The target is the nucleotidyltransferase AbiEii toxin of a type IV toxin-antitoxin system from Chryseobacterium.

Target sequence: MKGKFYSKQHYFEEYRIKELFAKLYLAESLLNEITLSNSDGKFTVFKENFIDEFYEAEGSNVADFTQLWSWFKPTAEWNIFTGDKGLKLGKEIFEIVDKWKQDQ

Starting nanobody, numbered sequentially along the chain: QVQLQESGGGLVQAGGSLRLSCAASGRTSSIHMTAWFRQTPGKEREFVAAIVYSQDILLYADSVKGRLTISRGNAKNTVSLQMNVLKPDDTAVYYCAARVMKRVTDYQYWGQGTQVTVSS

Folding the sequences together gives this model.
């Protein structure tokens, strides 16, 4: 095995995984706030898919963040559905997950 | 079932401090995360801060970062919100909420709220 990572802890530190999860919890909170004033079917489907993907990743020893990476690209679903309210958080999440993606 | 009770609200001058407490009772071992929300009349409820127990993660809204601190309280099954450098804009009813289901995004249990009033 290439010895870039000797443990799960080293992998988590390298890719800032705990920080990413903290920001994803904030993303969930924002989606919940938007839901209070938004009953759009496309938004609801996106939110459900986000929740499924996020908690699958959180429950995995070696998570695949590709779908989250795709959603958080500047022109992609996160910014489309959250607009200005999600812009700063979306950039912060993308910074972390893009680093992970580029090393895959 | 989980019951939540907030305490520690009151009237304080701008620049002052308050400590809110949320006491949980009932089936408290099932709680996934505890959060504070606040609401002013005519506005939507706003997320303030949360503890995610399984990951020991603390979350803060940008509007309160650096001024408010969420922590476990002294008593078992309590969560505290230390509020410093209070501004009139922090005036609101503060609610404690608990989430027991990881994949259900809504908070299932809510306290009755505690009023915080910050005078200028």
């Amino acid at each position: 095995m290439k010895g870039k990572f000797y443990s799960k802890q080293h992998y988590f530190e390298e890719y800032r995984i705990k920080e990413l999860f903290a920001k994803l919890y904030l993303a969930e909170s924002l989606l919940n706030e938007i839901t209070l004033s938004n009953s759009d079917g496309k938004f609801t489907v996106f939110k459900e898919n986000f929740i499924d993907e996020f908690y699958e990743a959180e429950g995995s020893n070696v998570a695949d963040f590709t779908q989250l990476w795709s959603w958080f690209k500047p022109t992609a679903e996160w910014n489309i559905f959250t607009g200005d309210k999600g812009l700063k958080l979306g950039k912060e999440i993308f910074e972390i997950v893009d680093k992970w993606k580029q090393d895959q | 079932q989980v019951q939540l009770q907030e305490s520690g609200g009151g009237l304080v001058q701008a620049g002052g401090s308050l400590r809110l407490s949320c006491a949980a009772s009932g089936r408290t071992s099932s709680i996934h995360m505890t959060a504070w929300f606040r609401q002013t009349p005519g506005k939507e409820r706003e997320f303030v801060a949360a503890i995610v127990y399984s990951q020991d993660i603390l979350l803060y809204a940008d509007s309160v970062k650096g001024r408010l601190t969420i922590s476990r309280g002294n008593a078992k099954n309590t969560v505290s919100l230390q509020m410093n450098v209070l501004k009139p804009d922090d005036t609101a009813v503060y609610y404690c909420a608990a989430r027991v289901m990881k994949r259900v995004t809504d908070y299932q249990y809510w306290g009755q709220g505690t009023q915080v009033t910050v005078s200028s």

All structures and binding effects here are computed predictions, not laboratory measurements.

## Design 1: L59Y, T105A

True or false: L59Y in CDR2 and T105A in CDR3 would cost the binder some of its binding.

Result: True, binding is predicted to drop.

The binder's L59 packs against target A22, Y25 and L26, while its T105 rests on target E28 and I51 and hydrogen-bonds to N32. The variant has no reliable pose. Tyrosine may crowd the first site, and alanine offers the second no hydroxyl.

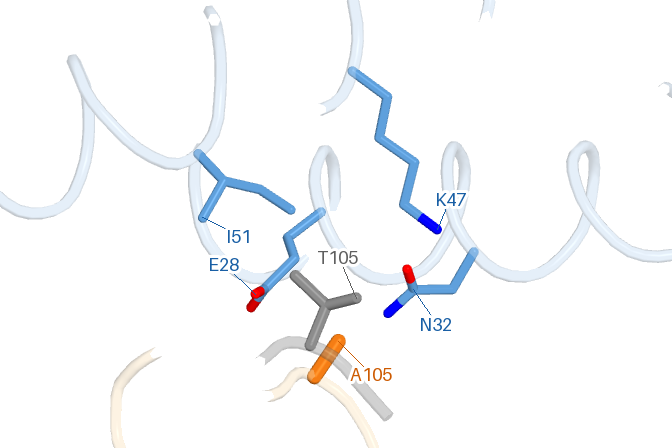
T105A near target E28, N32 and I51, with the old side chain gray, the new one orange and the target's residues blue. Only one of the repeated predictions is pictured each time, with dashes for its possible hydrogen bonds; the discussion ignores those that don't recur across predictions.

## Design 2: V52A, L59F, R103K

Does the binder bind better with V52A and L59F in CDR2, plus R103K in CDR3?

Result: No, it is predicted to bind far worse.

Binder V52 sits against target Y25, and binder R103 lies on target Y55, forming salt bridges with D52 and E56. No convincing pose emerges. Shrinking 52 while enlarging 59 may spoil the fit around target Y25.

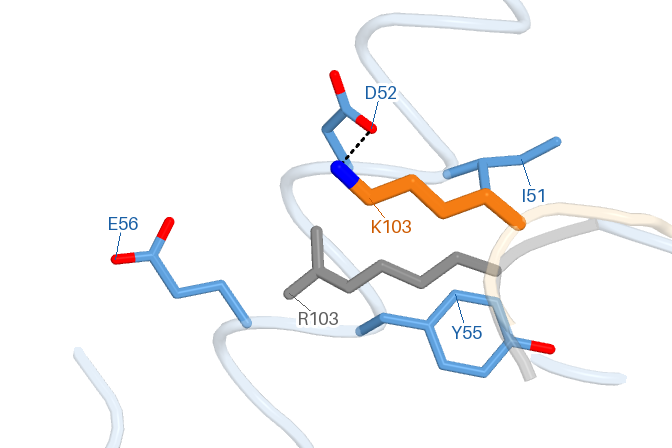
R103K beside target I51, D52, Y55 and E56.

## Design 3: M33L, R99K, R103L

Would you expect M33L in CDR1, with R99K and R103L in CDR3, to destabilise the complex?

Result: Yes, the model suggests severe destabilisation.

Binder M33 touches target Y25, and binder R99 pairs with target E28 and hydrogen-bonds to Y55. The variant's placement is uncertain, but leucine cannot keep R103's salt bridges, and lysine may not span both of R99's partners.

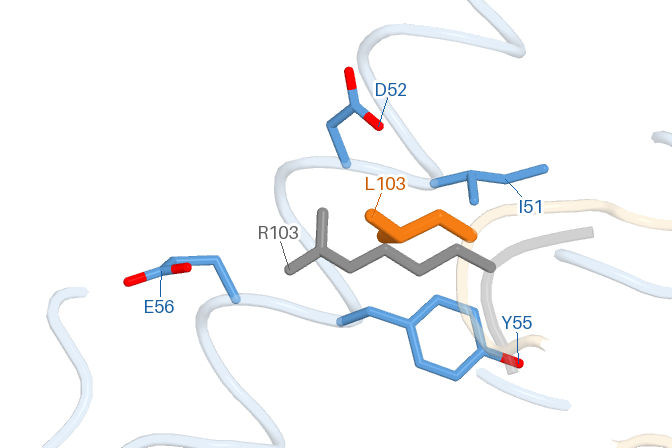
R103L beside target I51, D52, Y55 and E56.

## Design 4: V52Y, L59M, R99H

Would a variant with V52Y, L59M and R99H outcompete the working design?

Result: No, it is predicted to lose badly.

Both nonpolar CDR2 contacts with target Y25 change shape, and the shorter, mostly neutral histidine is a poor substitute for arginine opposite target E28. Without a dependable pose, any of the swaps could be responsible.

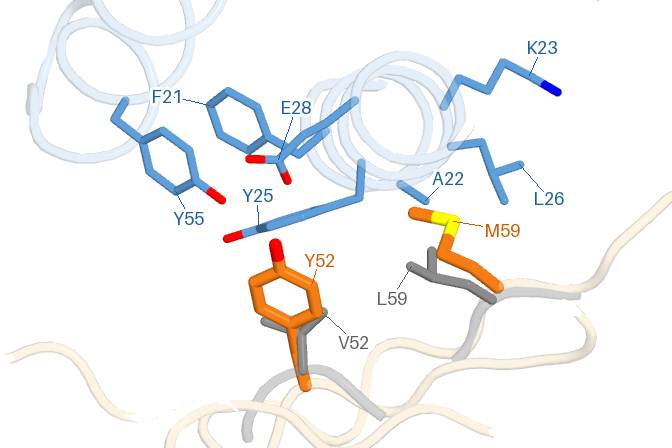
L59M and V52Y laid onto the earlier design's pose, near target A22, Y25 and L26.

## Design 5: L59E, T105I

How do L59E and T105I change affinity?

Result: They are predicted to lower it sharply.

The model cannot settle on a pose. Glutamate brings a charge to the largely nonpolar patch of target A22, Y25 and L26, which is probably costly. Isoleucine keeps threonine's branching but has no side-chain hydrogen bond to offer target N32.

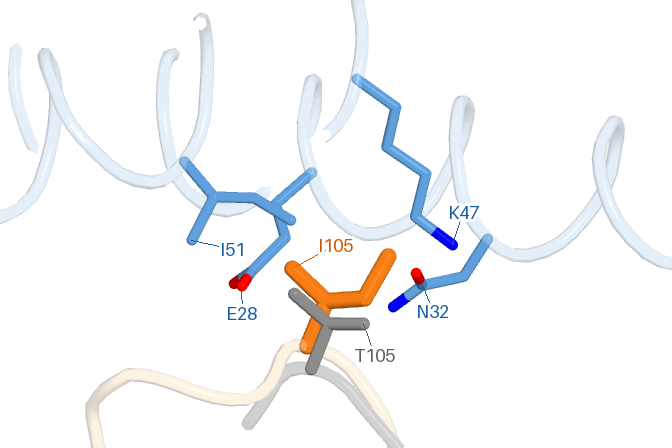
T105I laid onto the earlier design's pose, near target E28, N32 and I51.

## Design 6: I57Y, R103Y, T105V

True or false: I57Y in CDR2, together with R103Y and T105V, would weaken binding.

Result: True, and the predicted loss is large.

Binder I57 nestles against target A22, where a ring may not fit. The other swaps remove the charge facing target D52 and E56 and the hydroxyl near N32. With no trustworthy pose, these remain possible explanations.

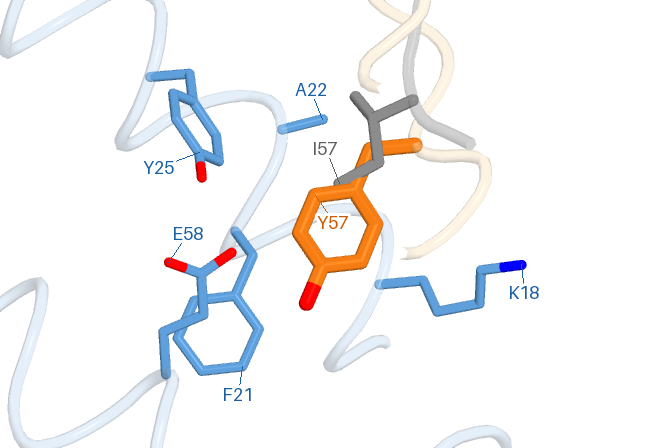
I57Y near target K18, F21, A22 and Y25.

## Design 7: R103K, T105H

Is binding better with R103K and T105H?

Result: No, it is predicted to be about the same.

Binder K103 keeps the salt bridge to target D52 but gives up E56 and Y55. Binder H105 leaves target E28 and I51, leaning on N32 and keeping the backbone hydrogen bond there. Some original contacts appear dispensable, and the starting nanobody remains the working design.

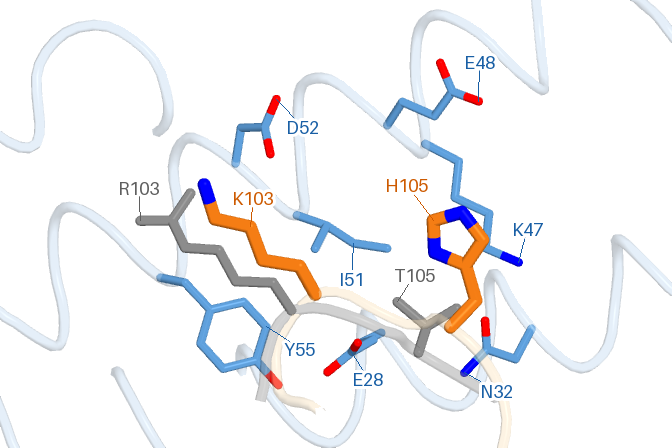
T105H and R103K near target E28, N32, D52 and Y55.

## Design 8: V52G, R99M, T105K

Would you expect V52G, R99M and T105K to destabilise the complex?

Result: Yes, the complex is likely much less stable.

Glycine leaves no side chain to meet target Y25, and methionine cannot form a salt bridge with target E28. Lysine at binder position 105 might in principle pair with that glutamate, but no credible pose supports the idea.

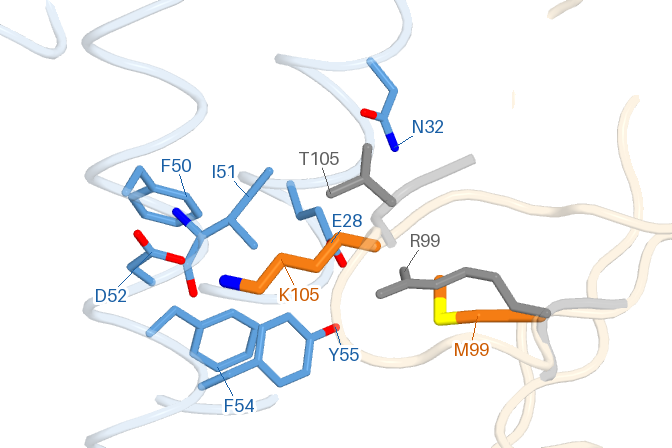
T105K and R99M laid onto the earlier design's pose, near target E28, N32, I51 and Y55.

## Design 9: M101Q, R103K, T105Y

Would the CDR3 swaps M101Q, R103K and T105Y outcompete the working design?

Result: Yes, by a wide predicted margin.

Binder Y105 lies across target E28, S29 and N32, hydrogen-bonding to S29 where threonine bonded to N32. Binder K103 loses target E56, keeps D52 and packs against I51 and Y55. Elsewhere, binder H32 reaches target Y25 and binder S54 hydrogen-bonds to target E58.

Design 7 also had K103, so the tyrosine's broad ring is an appealing explanation. M101Q cannot be excluded, though neither residue there makes steady contact. All three swaps enter the working design.

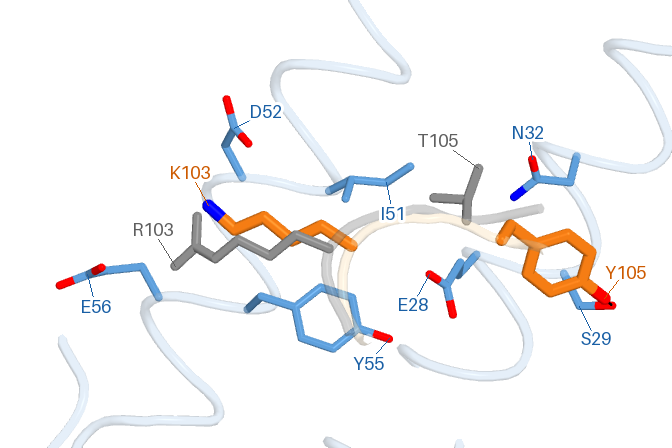
T105Y and R103K near target E28, S29, N32, D52 and Y55.

## Design 10: H32F, D106E

How do H32F in CDR1 and D106E in CDR3 change affinity?

Result: They probably raise it.

Binder F32 still packs against target Y25 but lacks histidine's hydrogen bond to it, and binder I57 loses its contact with that tyrosine. Position 106 has no lasting target contact before or after. A less polar ring may suit Y25, although the contacts do not clearly explain the gain. Both swaps carry forward.

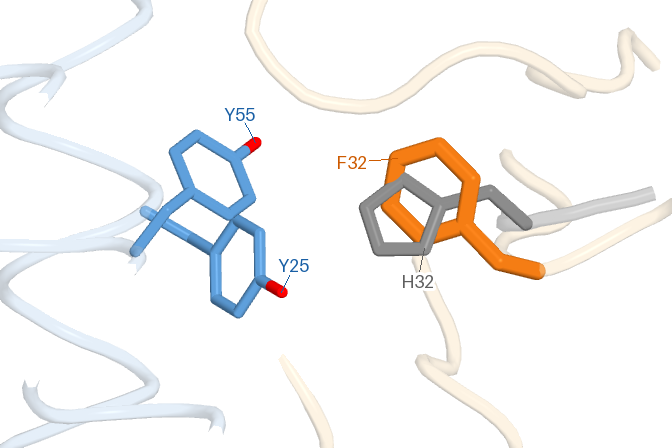
H32F beside target Y25 and Y55.

## Design 11: K103R, V104L, Y105T

True or false: K103R, V104L and Y105T in CDR3 would cost some binding.

Result: True, much of the predicted binding is lost.

Binder T105 touches only target N32, giving up E28 and S29. R103 holds target D52 and Y55 but not I51, and position 104 still makes no steady contact. Binder K102 gains a backbone hydrogen bond to target Y55, apparently too little to compensate.

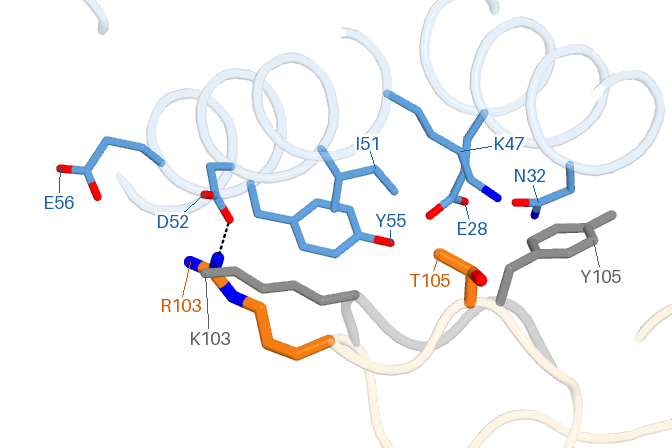
Y105T and K103R near target E28, N32, I51, D52 and Y55.

## Design 12: V52E, L59Y

Does the binder do better with V52E and L59Y?

Result: No, predicted binding is far worse.

Both original residues press against target Y25. One becomes charged and the other bulkier, and the model finds no reliable arrangement. As in designs 1 and 2, a ring at binder position 59 accompanies a loss, though never as the only swap.

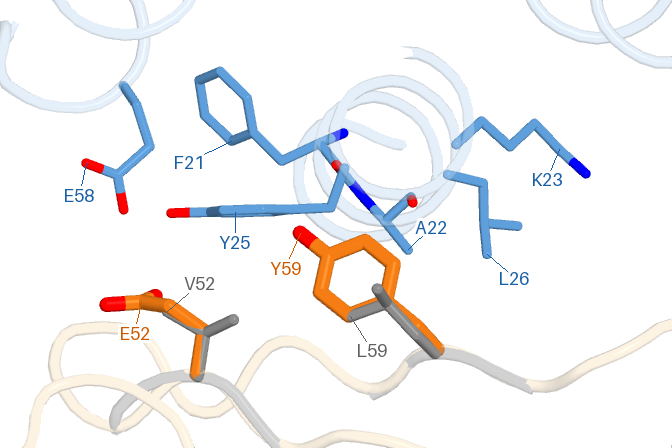
L59Y and V52E laid onto the earlier design's pose, near target A22, Y25 and L26.

## Design 13: Q55N, K102R

Would you expect Q55N in CDR2 and K102R in CDR3 to destabilise the complex?

Result: Yes, the predicted destabilisation is large.

Binder N55 preserves the backbone hydrogen bond to target K18. R102 keeps lysine's contacts with target Y55 and E58, adding F54 and a salt bridge to E28, while binder I57 regains target Y25.

However, binder R99 loses its hydrogen bond to target Y55, and binder K103 slips off target I51. The new arginine may disturb its neighbours, though Q55N could also contribute.

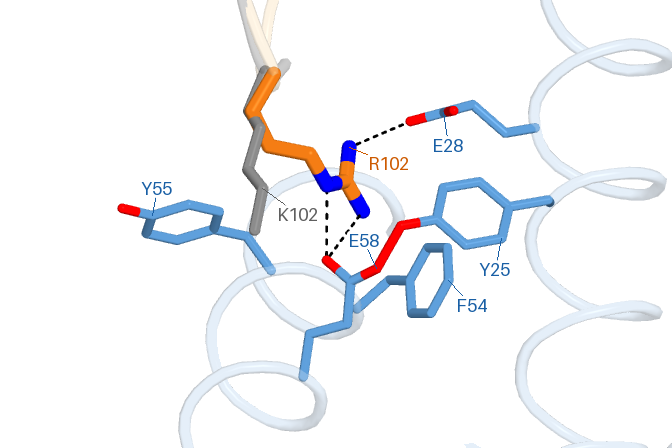
K102R among target E28, F54, Y55 and E58.

## Design 14: S54R, I57L, R99Y

Would S54R and I57L in CDR2, with R99Y, outcompete the working design?

Result: No, the variant is expected to fall far behind.

Binder S54 only grazes target E58, while I57 fits against target F21 and A22. Arginine might reach E58, and leucine stays nonpolar, but R99Y removes the charge paired with target E28. The pose is too uncertain to separate these effects.

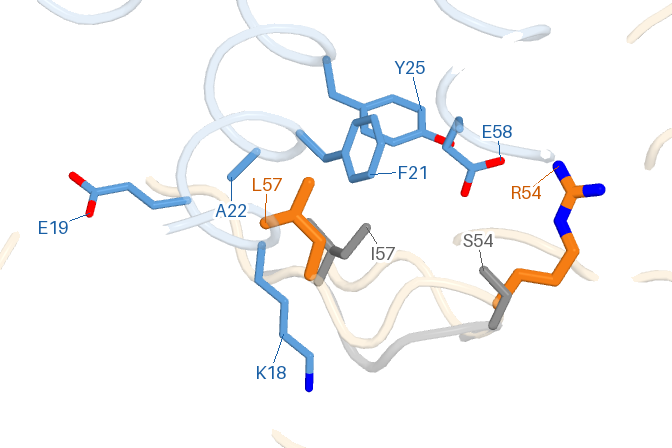
I57L and S54R laid onto the earlier design's pose, near target F21, A22 and E58.

## Design 15: L59I, K102Y

How do L59I and K102Y change affinity?

Result: They are predicted to raise it.

Binder I59 covers the same target residues as leucine: A22, Y25 and L26. Binder Y102 stays against target Y55 but loses the salt bridge to E58. Ring-to-ring packing may outweigh that charge pair, or isoleucine may fit more snugly. Both swaps join the working design.

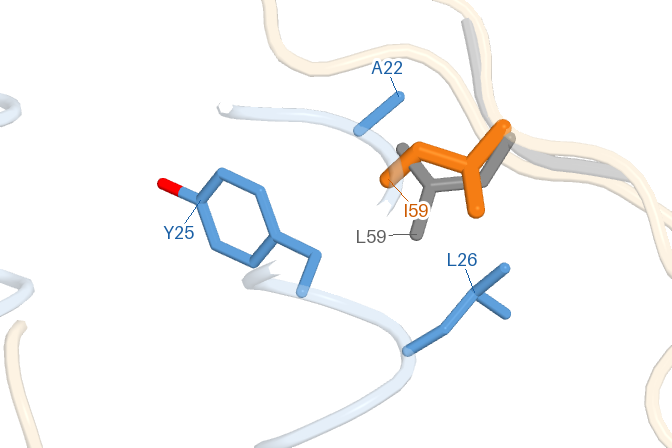
L59I against target A22, Y25 and L26.

## Design 16: I59L, K103R, Y105T

True or false: I59L, K103R and Y105T would reduce binding.

Result: True, predicted binding falls steeply.

Binder L59 keeps the same partners, but R103 loses target I51. T105 touches target E28 and I51 and hydrogen-bonds to N32, leaving S29 behind. Binder Y102 gains a hydrogen bond to target E58. Together with design 11, this suggests that K103, Y105 or their combination matters, and both stay.

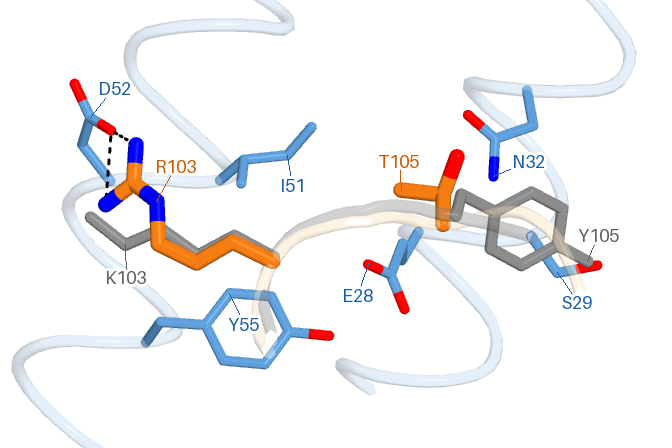
Y105T and K103R near target E28, S29, N32, I51 and D52.

## What this target wants

Design 15 is the best overall, with a confident modelled interface and far better predicted binding than the start. It carries H32F, L59I, M101Q, K102Y, R103K, T105Y and D106E.

Final sequence: QVQLQESGGGLVQAGGSLRLSCAASGRTSSIFMTAWFRQTPGKEREFVAAIVYSQDILIYADSVKGRLTISRGNAKNTVSLQMNVLKPDDTAVYYCAARVQYKVYEYQYWGQGTQVTVSS

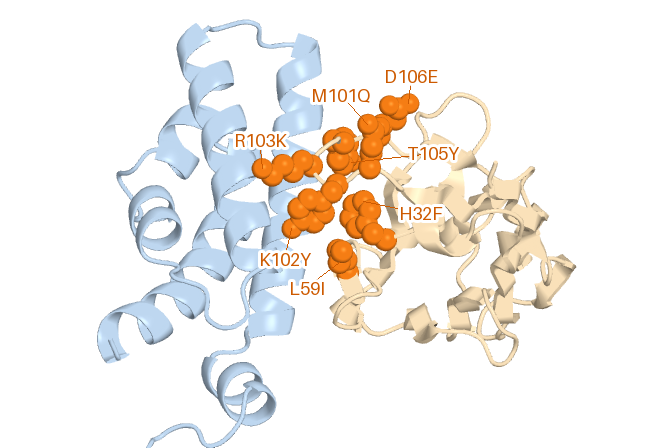
The final complex, with the target pale blue, the binder pale orange and side chains that differ from the start as orange spheres.

Around the target's helical F21, A22, Y25 and L26, the predictions favor nonpolar binder residues: M33, V52, I57 and I59, with framework F47. They also favor phenylalanine at binder position 32, which arrived together with E106. At the edges, binder Q55 meets target F12 and K18, and binder D62 pairs with target K88.

In CDR3, they favor positive charges at 99 and 103, with arginine facing target E28 and lysine facing target D52. They favor tyrosines at 102, against target Y55, and at 105, across target E28, S29 and N32.

The predictions argue against replacing binder V52 or R99, putting a ring or charge at 59, removing the charge at 103, or restoring R103 and T105 together. Extra salt bridges alone do not ensure a predicted gain. Because every design combines swaps, these preferences are firmer for the combinations than for any single residue.